# Changing a nanobody against ribonuclease VapC

The target was bacterial ribonuclease VapC: MIVDSSAMVAMLWKEPEAAPFLSAIIAAGGGLISAGNYLEASIVIDKQRDPAISAGLDNLLAELEIDIAPVTATQARLARQAYRDFGRGSGHPAKLNYGDCFAYALAVERGEPLLYKGDDFAHAGLARVVA

The starting binder was this nanobody, numbered sequentially along its chain: DVQLVESGGGVVQPGGSLRLSCVASGYTDDLVMVGWYRQAPGKEREKVAHILHFLGIKYADSAKGRFTISRDESKNTVYLQMNSLRPEDTAAYYCRAFDLGTLKSYWGQGTLVTVSS

All structures and effects on binding below were computed from a model's assessment of the interface, not measured.

## Step 1: D to N at position 29, L to Y at 52, R to Q at 96, G to Y at 101

Binder D29 and R96 formed salt bridges with target K14 and E63, respectively. Binder L52 lay against target L22, S23 and I26, while G101 grazed target K14.

Predicted binding was about the same, so the starting design remained the reference, the best design so far. Both salt bridges disappeared and Y52 kept only target I26. New hydrogen bonds from binder Q96 and K47 to target E63 may have helped compensate.

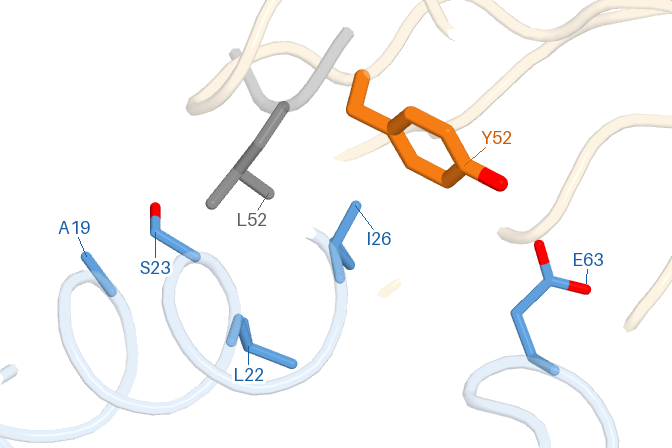
L to Y at position 52, with the old side chain gray, the new one orange, and target residues including L22, S23 and I26 blue. Dashes in these pictures mark polar contacts in a single prediction; the text follows the consensus of the predictions, so the two can differ.

## Step 2: M to I at position 33, L to V at 55, L to Y at 100, G to A at 101

Binder M33, L55 and L100 rested on target I26, A19 and K14, respectively, and G101 brushed that same lysine.

The modelled interface improved, and this design became the reference. Binder Y100 reached target M11, K14 and L22 and hydrogen-bonded to the M11 backbone. I33 kept target I26, V55 met target S23, and A101 stayed marginal. Tyrosine plausibly suited this patch by offering a ring to nonpolar side chains and a hydroxyl to the backbone, although its contribution was not isolated.

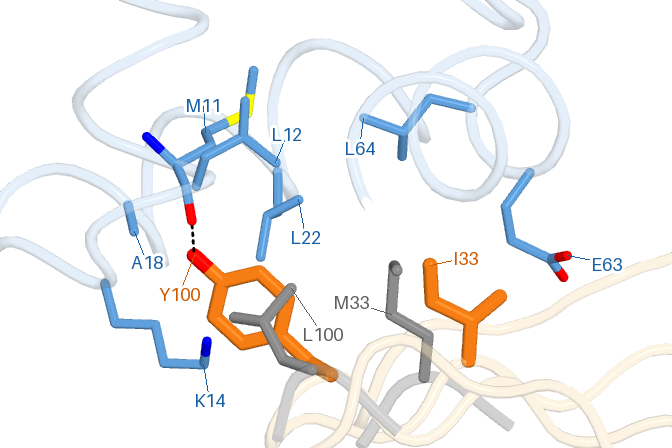
L to Y at position 100 and M to I at 33, with target M11, K14, L22 and E63.

## Step 3: H to W at position 50, G to Y at 56, F to G at 98, Y to L at 100

Binder F98 lay against target N59, L60 and E63, and Y100 covered the target's M11 patch. Binder H50 and G56 only skimmed the surface around target I26.

The changes were predicted to weaken binding greatly and were dropped. The variant could not be placed reliably, perhaps because two aromatic rings had left the interface.

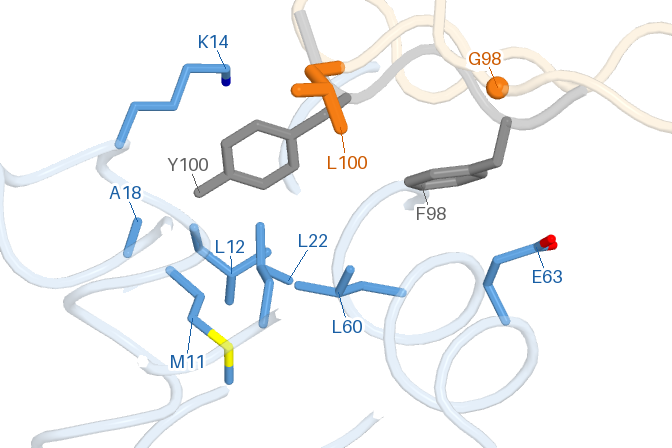
Y to L at position 100 and F to G at 98, overlaid on the reference pose with target M11, L22, L60 and E63.

## Step 4: L to I at position 31, V to I at 32

In the reference, binder L31 touched target A19, while V32 had no consistent partner.

Predicted binding was essentially unchanged, and the reference stood. I31 lacked steady contact and I32 grazed target L22. Elsewhere, binder F54 gained target S23 and V55 gained target I26 and A27, while L52 lost target L22 and K58 lost target G29. Gains and losses may have cancelled.

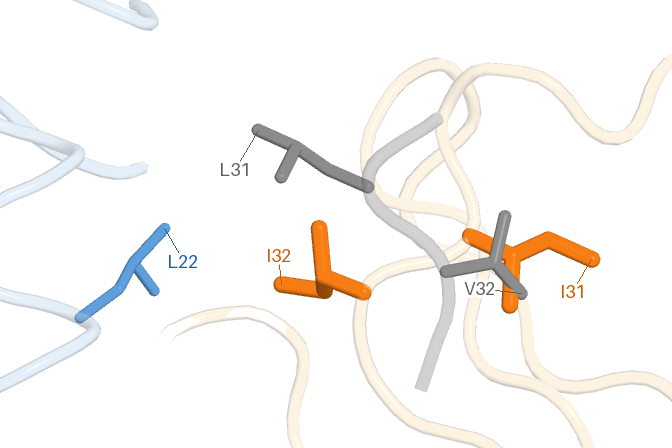
L to I at position 31 and V to I at 32 near target L22, with the old binder overlaid on the new pose.

## Step 5: G to I at position 56, I to Y at 57, F to W at 98

Binder G56 and I57 lightly touched target I26, and F98 sat on the target helix carrying L60.

The modelled interface deteriorated sharply, so the reference was kept. No dependable pose emerged. Tryptophan may have fitted the phenylalanine site poorly, or the bulkier residues at 56 and 57 may have distorted the binder's CDR2 loop.

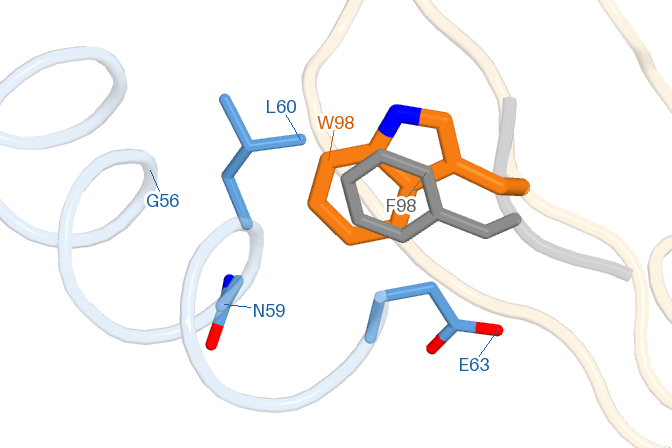
F to W at position 98, overlaid on the reference pose with target G56, N59, L60 and E63.

## Step 6: L to N at position 31, Y to F at 100

Binder L31 contacted target A19, and Y100 hydrogen-bonded to the target's M11 backbone.

This pair was predicted to impair binding severely and was discarded. Its contacts were uncertain. Phenylalanine keeps the ring but lacks the hydroxyl, which suggested that the hydrogen bond mattered, though the polar residue at 31 could also have been responsible.

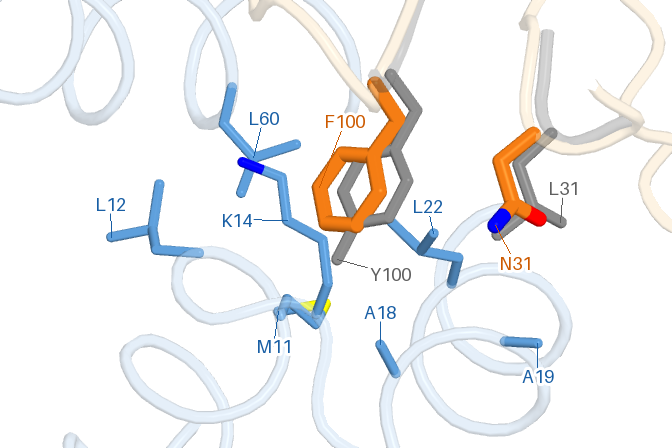
Y to F at position 100 and L to N at 31, with target M11, K14, A19 and L22.

## Step 7: I to F at position 33, L to N at 103

Binder I33 touched target I26. L103 lay over target G56 and made a backbone hydrogen bond to target N59.

Predicted binding weakened substantially, leaving the reference in place. The model found no convincing arrangement. A helical glycine leaves a shallow hollow that leucine may have covered better than asparagine, and F33 may have crowded its neighbors.

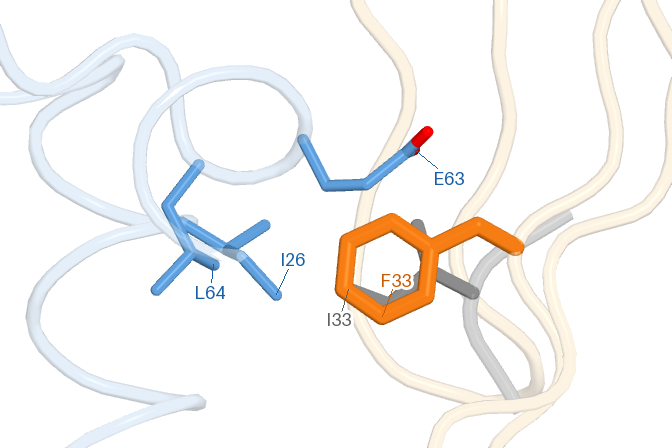
I to F at position 33, with target I26, E63 and L64.

## Step 8: L to V at position 31, Y to W at 100

Binder L31 met target A19, while Y100 nestled among target M11, K14 and L22.

The modelled interface deteriorated greatly, and neither change was kept. Without a trustworthy pose, the reason was tentative: tryptophan is larger than tyrosine and places its hydrogen-bond donor differently. Shortening residue 31 may also have contributed.

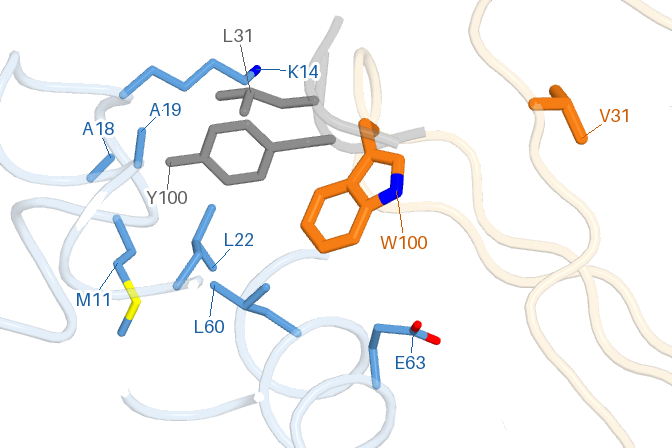
Y to W at position 100 and L to V at 31, with target M11, K14, A19 and L22.

## Step 9: L to A at position 52, K to Y at 58, F to Y at 98

Binder L52 contacted target L22 and I26, K58 touched target G29, and F98 covered target N59, L60 and E63.

A large loss of binding was predicted, and the reference held. The variant's placement was unresolved. Alanine probably gave up nonpolar contact, and the added hydroxyl at 98 may have lacked room or a partner.

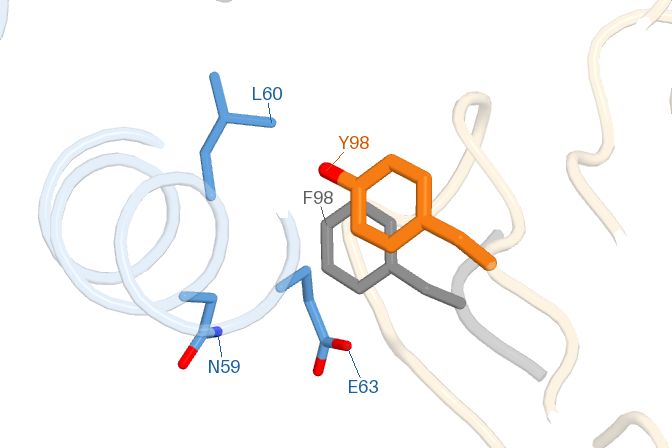
F to Y at position 98, with target N59, L60 and E63.

## Step 10: V to S at position 55, Y to I at 100, A to W at 101, L to E at 103

Binder V55 touched target S23, Y100 occupied the target's M11 patch, A101 brushed target K14, and L103 covered target G56.

These changes were predicted to impair binding heavily and were set aside. No reliable contacts could be read. Losing the tyrosine and putting a charge where leucine had packed were both plausible causes.

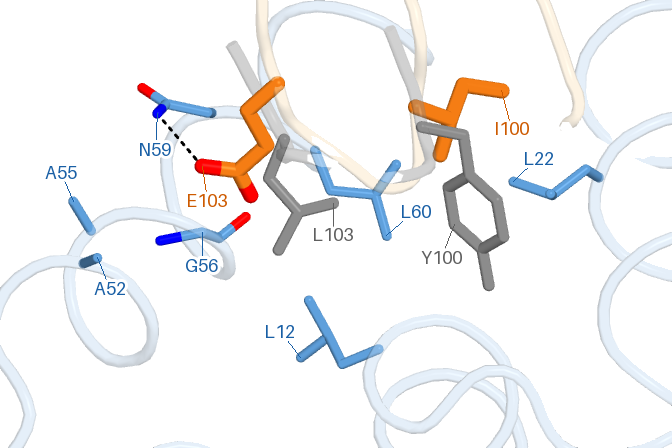
Y to I at position 100 and L to E at 103, with target L12, L22, G56 and N59.

## Step 11: V to I at position 32, D to S at 99

Neither V32 nor D99 of the binder contacted the target consistently.

The pair was predicted to strengthen binding and entered the reference. The new residues also lacked steady contacts, but the pose shifted, with the same gains and losses at binder positions 52, 54, 55 and 58 as in step 4. Contacts therefore did not explain the improvement, though an effect on loop shape was possible.

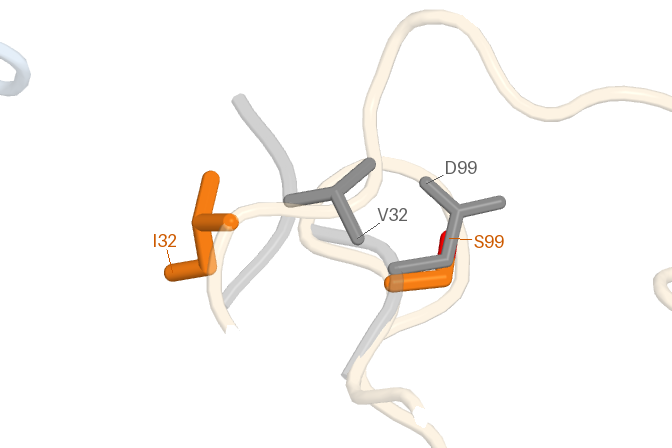
V to I at position 32 and D to S at 99, with no target residue near enough to draw.

## Step 12: F to M at position 54, F to E at 98, Y to G at 100, L to F at 103

Binder F54 rested on target L22 and S23. F98, Y100 and L103 held the binder's CDR3 loop against the target around L60, M11 and G56, respectively.

The modelled interface deteriorated drastically, and the reference stayed. The binder could not be positioned with confidence. Removing the rings at 98 and 100 probably cost packing, and binder E98 may have repelled target E63.

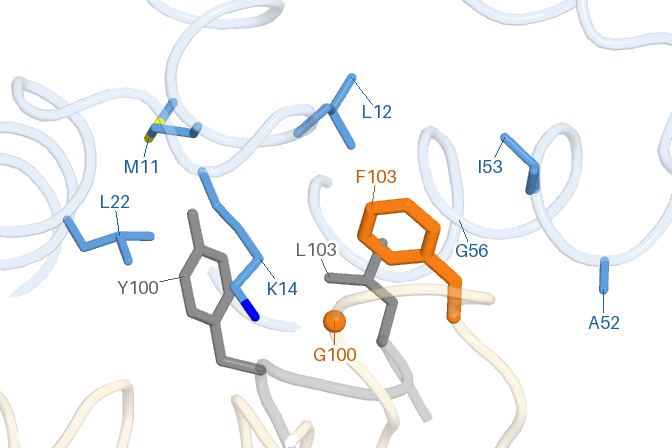
L to F at position 103 and Y to G at 100, with target M11, K14, I53 and G56.

## Step 13: H to P at position 53, F to G at 54, S to P at 105

Binder H53 had no stable partner, F54 lay on target L22 and S23, and S105 grazed target E63.

Predicted binding improved, making this the reference. Binder P53 made a backbone hydrogen bond to target S23 and pressed against target I26, which binder I33 also regained. G54 only brushed target S23, and P105 had no steady contact. Proline followed by glycine favors tight turns and may have reshaped CDR2 to fit the target helix, but the three changes were not tested separately.

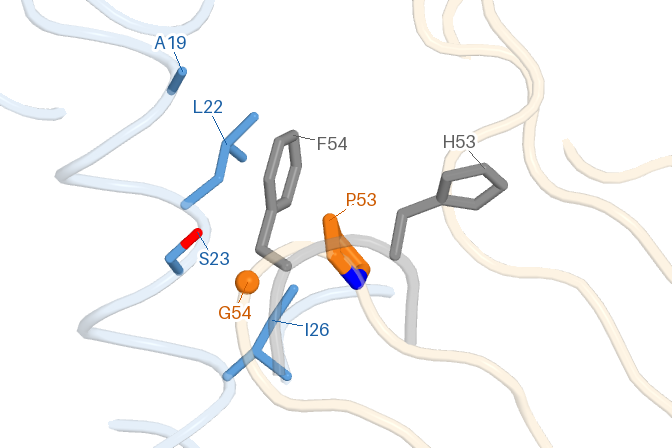
F to G at position 54 and H to P at 53, with target A19, L22, S23 and I26.

## Step 14: L to I at position 31, I to T at 57

By now, neither L31 nor I57 of the binder touched the target steadily.

The changes were predicted to weaken binding and were not retained. Neither new residue engaged the target. Binder K58 gained a salt bridge to target E65, but P53 lost its packing against target I26 and V55 lost target A27. Indirect loosening of this nonpolar patch may have outweighed the new charge pair.

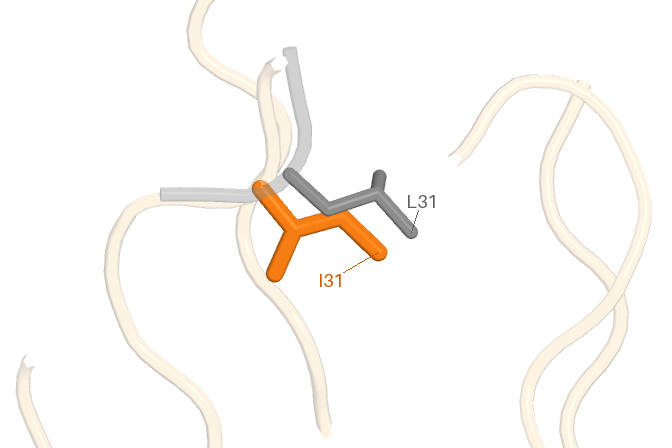
L to I at position 31, with no target residue within drawing range.

## Step 15: T to I at position 28, D to S at 30, P to V at 53, K to L at 58

Of these binder residues, only P53 had steady contacts, with target S23 and I26.

The modelled interface deteriorated, and the reference was unchanged. V53 kept neither contact, and binder Y100 lost a backbone hydrogen bond to target K14. This fitted a role for proline in shaping the loop, although the other changes could have contributed.

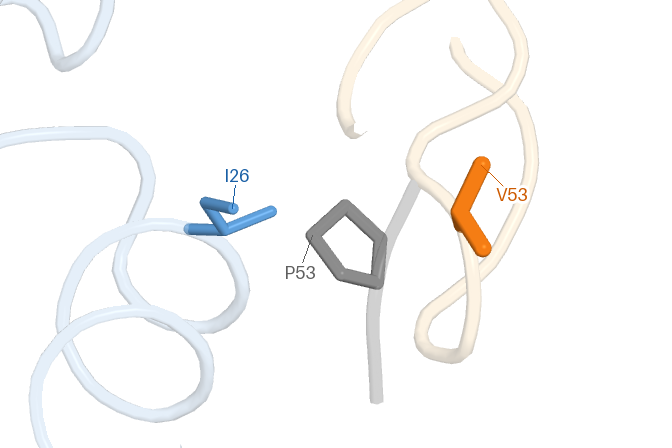
P to V at position 53, with target I26.

## What the predictions favored

The best design came from step 13 and carried the changes of steps 2, 11 and 13. It was predicted to bind far better than the start, with moderate confidence in its interface.

Its sequence was: DVQLVESGGGVVQPGGSLRLSCVASGYTDDLIIVGWYRQAPGKEREKVAHILPGVGIKYADSAKGRFTISRDESKNTVYLQMNSLRPEDTAAYYCRAFSYATLKPYWGQGTLVTVSS

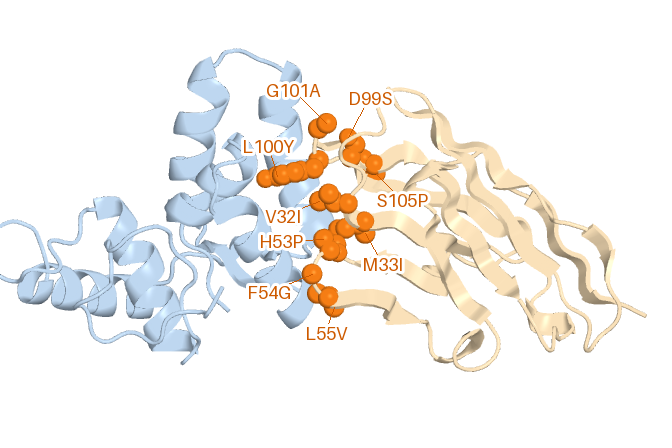
The final complex, with the target pale blue, the binder pale orange, and side chains that differ from the start as orange spheres.

In the binder's CDR3, the predictions favored tyrosine at 100 for packing and hydrogen bonding around target M11 and K14, phenylalanine at 98 against target N59, L60 and E63, and leucine at 103 over target G56. Binder A101 added a backbone hydrogen bond to target K14.

Around target I26, they favored compact nonpolar side chains: binder I33, L52, P53 and V55, with glycine following the proline. Binder R96 and K47 supplied positive charges for target E63 and E65, although glutamine at 96 was tolerated in one combination.

The main thing to avoid was replacing binder F98, Y100 or L103. Every variant that did so was predicted to bind far worse, even with one aromatic ring exchanged for another, though each also carried other changes. The predictions also disfavored variants that cost binder position 53 its contact with target I26.